Shaping a nanobody against a LysR family regulator

How does a binder grip a surface that is partly oily and partly charged? Our target, a LysR family transcriptional regulator from Bacillota, or possibly just one domain of it, sets a run of helical glutamates beside a short loop and a patch of leucine, valine and phenylalanine. Burying nonpolar groups is generally favorable, but polar groups stripped of their water need new partners.

Here is the target sequence: MEWQQLEYFRVVARLEHFGQAAKELAIPQPALSRSISKLEEELGVPLFDRMGRSVYLNSFGRVFLERVEKGQSFA

And here is the starting nanobody: QVQLVESGGGVVQAGGSLRLSCAASGSSISNSLLAWYRQAPGNVRRLVAAIASLDFLTNYEDSVRGRFTISRDNAENTVSLQMNSLKPEDTAIYYCNVGRYSYRTGRITQSWGQGTQVTVSS

Co-folded model of the target and the binder:
């Protein structure tokens, strides 16, 4: 789990839109999507519900965001 | 393939405690979503508690929050459910579940235990 994955996660969680998050971060959207996917696979759980073009932070995503926002270390 | 064996079920008086344990074999449970579900007579199987690969990354059904605690031990390849302040409404068969999320397919592959009965008498 890398600091960059967590930074990307926070921006996607705030905007709930991969395209807008990629624009704000100034990276290609496929790179952002891949980084989030890798994080979710490492955690064993999706952090977002993906419903067509819509993206919503799910219950695990909210718990994870709370810890990331508090600056807790992760292994 | 993962094989799951639950233990710790039984009969207990309301207000009492039980600890359920689930031993996994055949595969490591690291990077897996571990969960306990329960099914009361005449009802569908419902999520009780789940824990992802990080210990703080947990989710609980509202009716058990504050009373039940899910935990994992990757070295022992086990997941546990500490159940305190038990109520008759908690009477059900409890099932251990291991889910593995594959981002390539967008799917969770699940394995289930056979279940363990918990009965809470008033």
């Amino acid at each position: 789990m890398e600091w960059q994955q967590l930074e990307y996660f926070r921006v996607v969680a705030r905007l709930e839109h991969f395209g807008q998050a990629a624009k704000e971060l100034a990276i290609p959207q496929p790179a952002l999507s891949r980084s989030i996917s890798k994080l979710e696979e490492e955690l064993g759980v999706p952090l977002f519900d993906r419903m067509g073009r819509s993206v919503y932070l799910n219950s695990f995503g909210r718990v994870f965001l709370e810890r990331v926002e508090k600056g807790q270390s992760f292994a | 393939q993962v094989q799951l064996v639950e233990s710790g079920g039984g009969v207990v008086q309301a207000g009492g405690s039980l600890r359920l344990s689930c031993a996994a074999s055949g595969s490591s449970i690291s990077n897996s979503l571990l969960a306990w579900y329960r099914q009361a007579p005449g009802n569908v199987r419902r999520l009780v508690a789940a824990i992802a690969s990080l210990d703080f990354l947990t989710n609980y059904e509202d009716s058990v929050r504050g009373r039940f605690t899910i935990s994992r031990d990757n070295a022992e390849n086990t997941v546990s459910l500490q159940m305190n302040s038990l109520k008759p409404e908690d009477t059900a068969i409890y099932y251990c579940n291991v889910g593995r999320y594959s981002y390539r397919t967008g799917r969770i592959t699940q394995s289930w235990g056979q279940g363990t009965q918990v009965t809470v008498s008033s």

Residues are numbered sequentially along each chain, without an antibody numbering scheme. All the structures and binding effects we discuss are computed predictions rather than measurements. Each variant is made from the best design so far, the incumbent, and compared with it. Edits are always in the binder, and the residues they touch are always the target's.

We begin with L57F+Y101R. In CDR2, L57 nestles among the target's L43, F60, V63 and F64, while Y101 in CDR3 rests on P46. Given these edits, the model would expect greatly diminished binding. No reliable arrangement of the complex emerges. Phenylalanine may crowd the hydrophobic patch, or arginine may be a poor partner for proline.

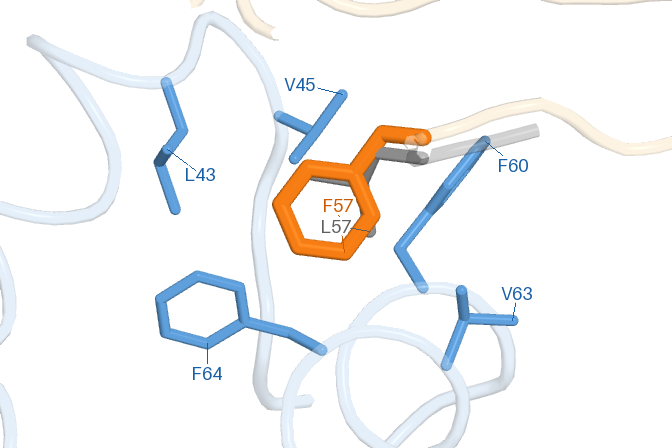
L57F, with the old side chain in gray, the new one in orange, and target residues L43, V45, F60, V63 and F64 in blue. Throughout, dashed lines are the polar contacts of just the one model drawn; the text follows the consensus of the predictions, so the two can differ.

Y103A removes a CDR3 ring that lies against the target's S37 and R50. If we introduce it, what we see is tighter predicted binding, and this becomes the incumbent. Alanine keeps S37 and gains E41, including a hydrogen bond from its own backbone. Elsewhere, binder F56 picks up V63 and binder Y101 picks up V45. The smaller residue probably lets the loop settle closer.

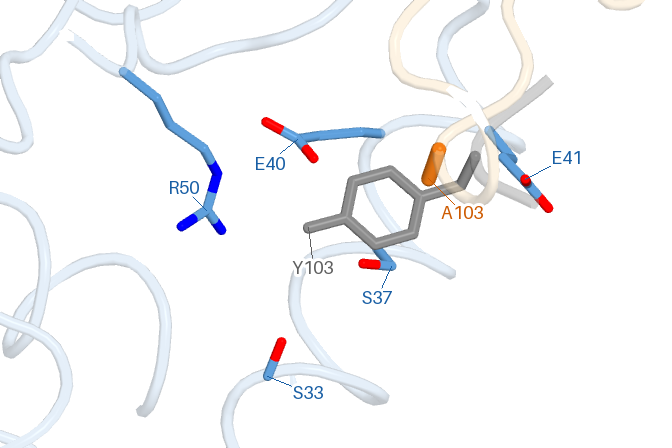
Y103A beside target residues S37, E40, E41 and R50.

Now consider A50L+L54Y+F56D+S102H. Binder L54 contacts L43, F64 and F74, and F56 contacts V63, F64, R67 and F74, whereas A50 only grazes F60 and S102 grazes E41. This combination likely disfavors complex formation strongly. The model cannot place the binder with confidence. Putting aspartate against nonpolar surface is a plausible cause, though any of the edits could contribute.

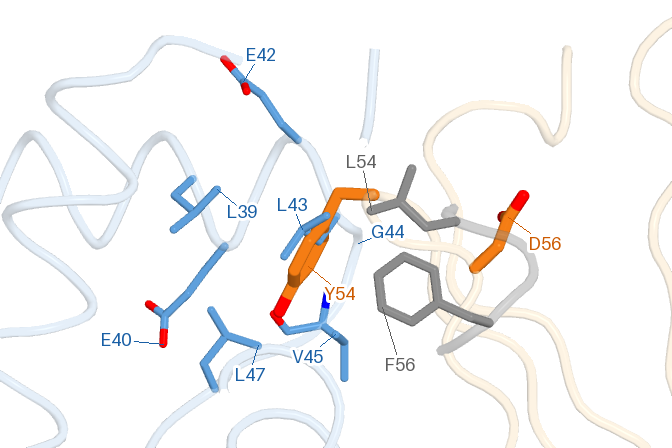
L54Y+F56D laid onto the earlier design's pose, with target residues including L43, V45 and L47.

In L33E+F56V, we change a CDR1 leucine touching the target's F60, along with the ring spanning V63, F64, R67 and F74. Scoring the pair suggests much poorer predicted binding. There is no dependable structure to inspect, but both edits remove hydrophobic surface, which may be the cost.

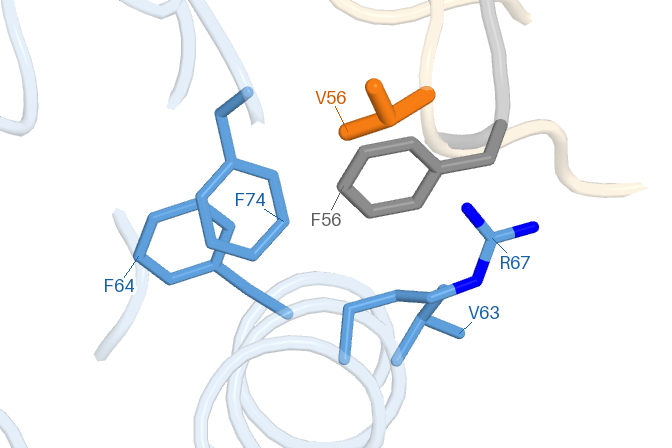
F56V laid onto the earlier design's pose, near target V63, F64, R67 and F74.

N31F replaces a CDR1 asparagine that skims the target's E41, E42 and G44. Swapping it in is predicted to leave an about equally good binder, so the incumbent stays. The ring does lean on E42, but a contact with a charged side chain may be worth little.

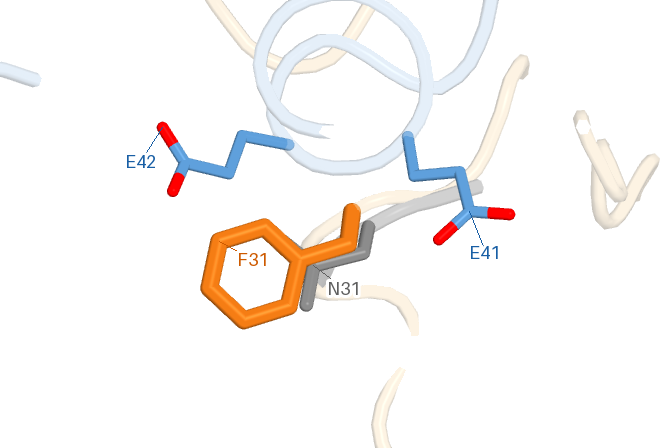
N31F next to target E41 and E42.

The N59W variant is built from the incumbent, where this CDR2 asparagine sits against the target's F60. In the model, it is by far the weaker binder. Its placement becomes uncertain, perhaps because the interface, as arranged in this incumbent, cannot accommodate an indole.

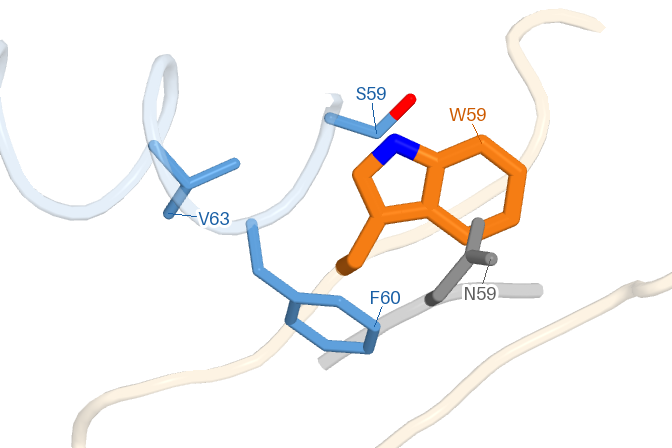
N59W with target S59, F60 and V63.

Next comes N31F+F56Y+T58N+S102R. Binder F56 covers V63, F64, R67 and F74. The others make only glancing contacts: N31 around E42, T58 with F60, and S102 with E41. Given these edits, the model would expect improved binding, and we carry all four forward. F31 meets E42, and Y56 keeps V63, F64 and R67 while trading F74 for S73. N58 and R102 remain peripheral, and binder L33 and N59 ease away from F60. Tyrosine may suit a boundary between nonpolar and polar surface, but we cannot assign credit, beyond recalling that N31F alone made little difference.

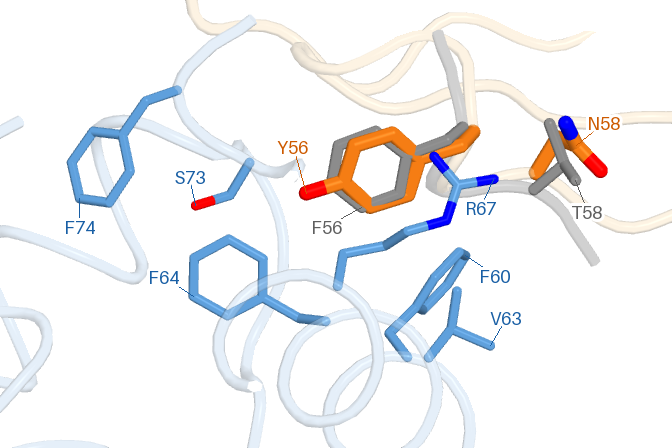
F56Y+T58N among target F60, V63, F64, R67, S73 and F74.

We return to N59W in this new background, where the asparagine only brushes the target's F60. If we introduce it, what we see is roughly steady predicted binding, and we keep asparagine. Tryptophan also just brushes F60. The same edit was very costly earlier, so the looser contact has probably made room for it.

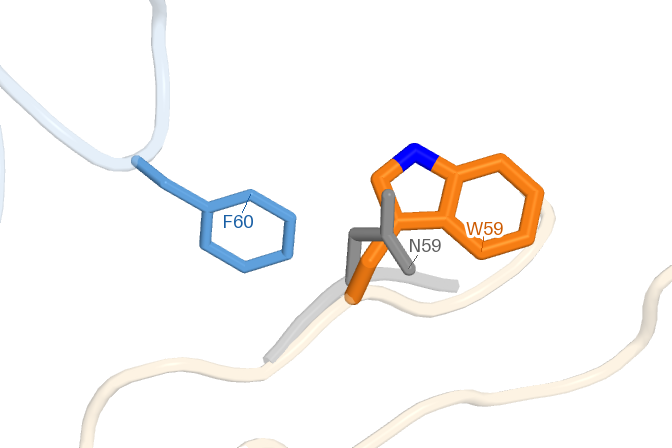
N59W beside target F60.

A52S+S53R+Y56N+N58Q rewrites much of CDR2. Binder A52 touches V45, S53 hydrogen bonds to the backbone of E42 and L43, Y56 covers V63, F64, R67 and S73, and N58 lies at the edge of F60. The set likely disfavors complex formation severely. No convincing complex is found, possibly because the serine's hydrogen bonds and the aromatic contact are disturbed together.

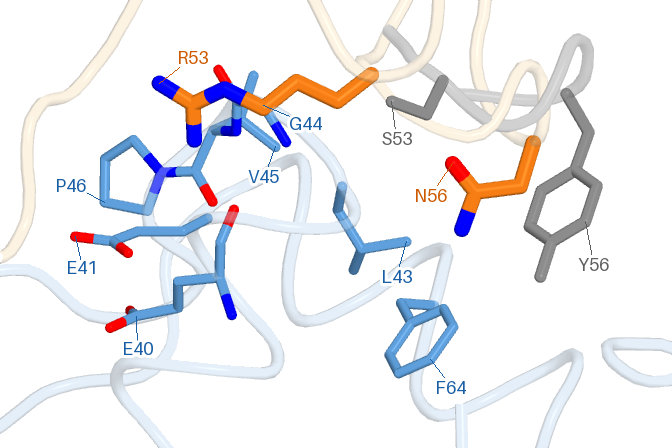
S53R+Y56N laid onto the earlier design's pose, with target residues including E41, L43 and F64.

Y56N+R102K exchanges that same tyrosine, together with an arginine that scarcely reaches the target's E41. Scoring it suggests much poorer modelled binding. Asparagine holds R67, adding a backbone hydrogen bond, but gives up V63, F64 and S73. Binder L33 and A50 gain F60, and L54 gains M1, without making up the difference. Since lysine keeps the charge and the faint E41 contact, the missing ring is the likelier cause.

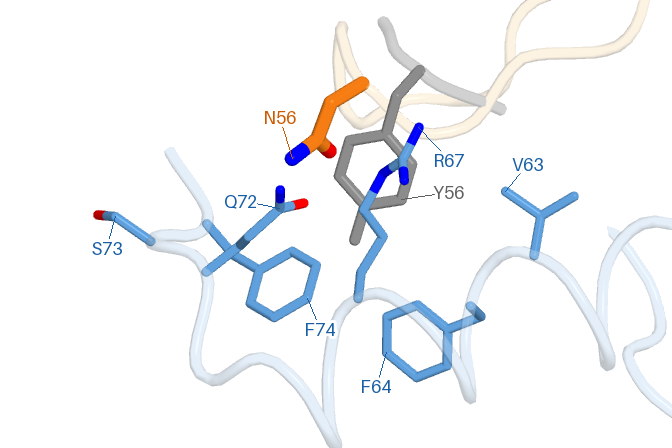
Y56N with target residues including V63, F64, R67 and S73.

Now take S53K+Y56I+Y101L+A103P. Besides the hydrogen-bonding S53 and the ring at 56, this alters Y101, now spread over the target's E40, E41, G44, V45 and P46, and A103, which meets S37 and E41. Swapping these in is expected to leave a far weaker binder. The model settles on no trustworthy pose. Proline lacks a backbone NH and might break the bond to E41, but four contact residues have changed at once.

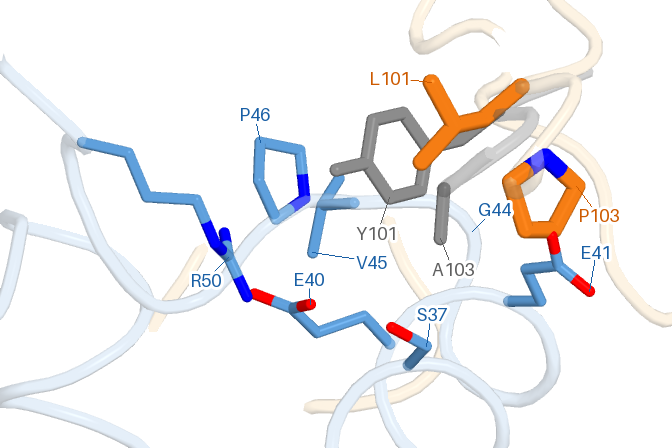
Y101L+A103P laid onto the earlier design's pose, with target residues including S37, E41 and P46.

The S53R+Y56L variant changes just the serine bonded to the target's E42 and L43 and the tyrosine lying over V63, F64, R67 and S73. Against the incumbent, it is computed to be much the weaker binder. Its geometry is unresolved. Arginine may not fit so near the target backbone, and leucine may not substitute for a flat ring.

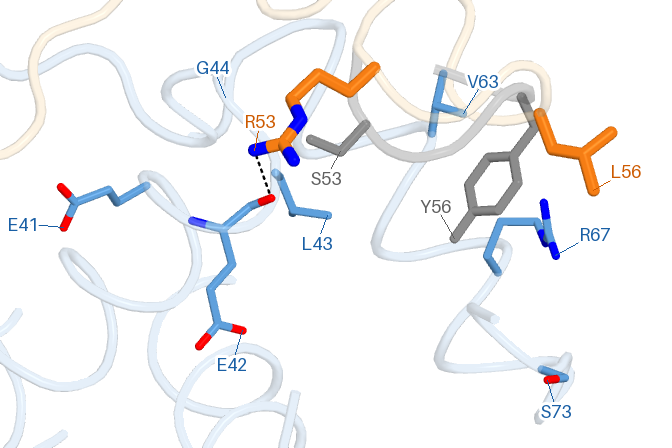
S53R+Y56L with target residues including E42, L43, V63 and R67.

In F31Q+L33W+L54F+N58R, the outgoing F31 touches the target's E42, L33 now touches V45, L54 touches L43 and F64, and N58 grazes F60. Given these edits, the model would expect sharply diminished binding. We get no reliable contacts, though larger rings at 33 and 54 could crowd the interface.

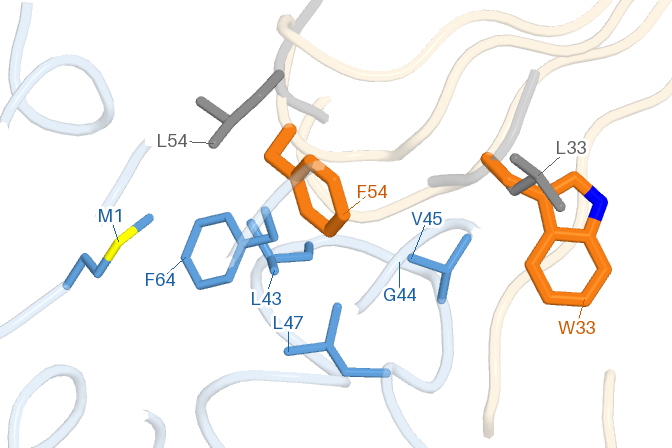
L33W+L54F laid onto the earlier design's pose, with target residues including M1, L43, V45 and F64.

S53G removes only the serine side chain, which rests on the target's L43 and bonds to the backbone of E42 and L43. If we introduce it, what we see is looser predicted binding. The bond between the two main chains survives at L43, but the side-chain contacts disappear. This suggests that serine itself contributes, although glycine's flexibility may also cost something.

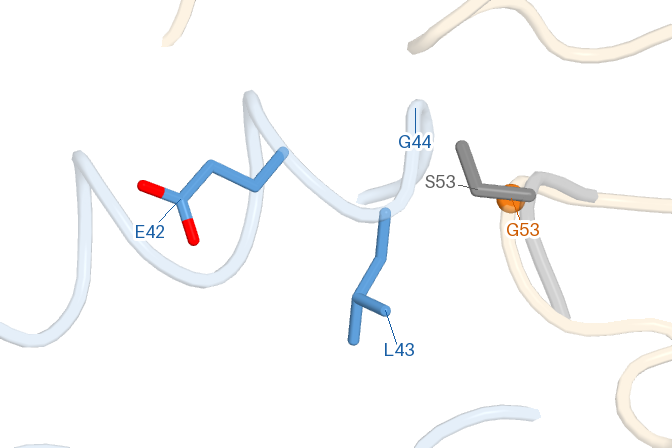
S53G beside target E42, L43 and G44.

L54K+I108R puts positive charges in place of a leucine against the target's L43 and F64 and a CDR3 isoleucine with no consistent contact. The pair likely favors complex formation, by the model's account, and gives us a new incumbent. K54 contacts M1 instead, R108 just reaches G44, and binder Y56 loses V63. Those contacts do not explain the gain. Attraction to the site's glutamates is possible, but neither edit is tested alone.

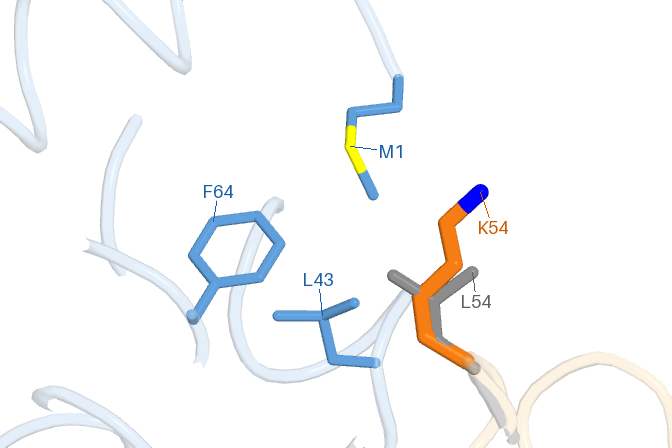
L54K with target M1, L43 and F64.

With L57F+R108D, we enlarge the leucine seated among the target's L43, F60, V63 and F64 and reverse the charge near G44. Scoring this suggests far poorer predicted binding. No credible pose results. Both variants containing L57F fare badly, which hints at a snug pocket, although here aspartate could also be repelled by the acidic surface.

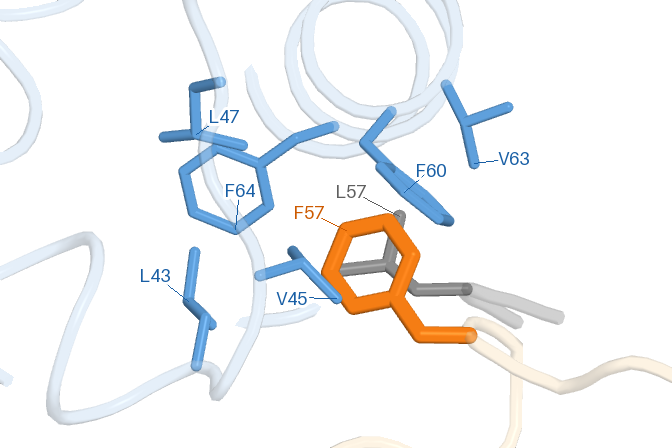
L57F among target residues including L43, F60, V63 and F64.

F31L+L33F+A52P+R108H alters the ring on the target's E42, two residues on V45, and the arginine skimming G44. Swapping these in is predicted to leave a much weaker binder. The complex is too uncertain to read. Proline might distort CDR2, or phenylalanine might crowd V45.

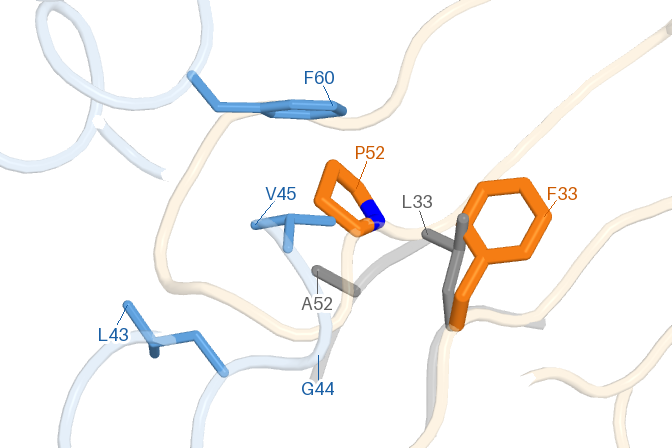
L33F+A52P laid onto the earlier design's pose, near target L43, G44, V45 and F60.

The A52L+K54A+N59V+Y101T variant is built from an incumbent in which A52 meets the target's V45, K54 meets M1, N59 brushes F60, and Y101 covers E40, G44, V45 and P46. It is modelled as the weaker binder by a wide margin. Without a secure pose, we can only infer that added bulk at 52 or lost coverage at 101 may be involved.

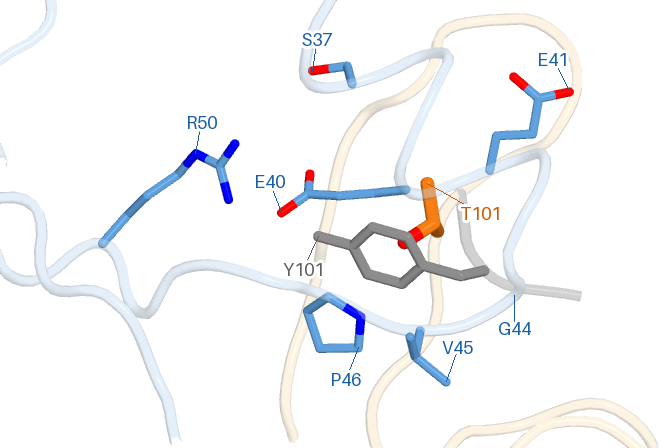
Y101T with target residues including E40, G44, V45 and P46.

The best design overall therefore carries N31F+L54K+F56Y+T58N+S102R+Y103A+I108R. It is predicted to bind far better than the starting nanobody, through a confidently modelled interface.

Its sequence is: QVQLVESGGGVVQAGGSLRLSCAASGSSISFSLLAWYRQAPGNVRRLVAAIASKDYLNNYEDSVRGRFTISRDNAENTVSLQMNSLKPEDTAIYYCNVGRYRARTGRRTQSWGQGTQVTVSS

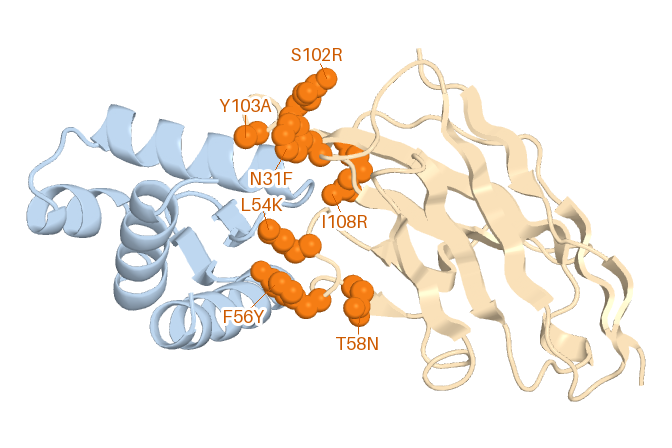
The whole final complex, with the target in pale blue, the binder in pale orange, and side chains that differ from the start as orange spheres.

So what does this target want? The predictions favor an interface carried by CDR2 and CDR3. In CDR2, that means serine at 53 to bond with the backbone of the target's E42 and L43, leucine at 57 among L43, F60, V63 and F64, and phenylalanine or tyrosine at 56 against F64 and R67. In CDR3, they favor keeping tyrosine at 101 across the target's G44 to P46 loop and placing a small alanine at 103 beside S37 and E41. Binder L33 and A52 complete the contact with V45. Of these preferences, only those at 53 and 103 rest on single edits.

Positive residues at 54, 102 and 108 accompany the predicted gains, though their separate contributions are unknown. The predictions steer us away from losing the rings at 56 and 101, replacing S53, enlarging 33, 52 or 57, and adding acidic residues, with the caution that most of those edits came in combinations. And as binder position 59 shows, whether a bulky side chain is tolerated can depend on the rest of the design.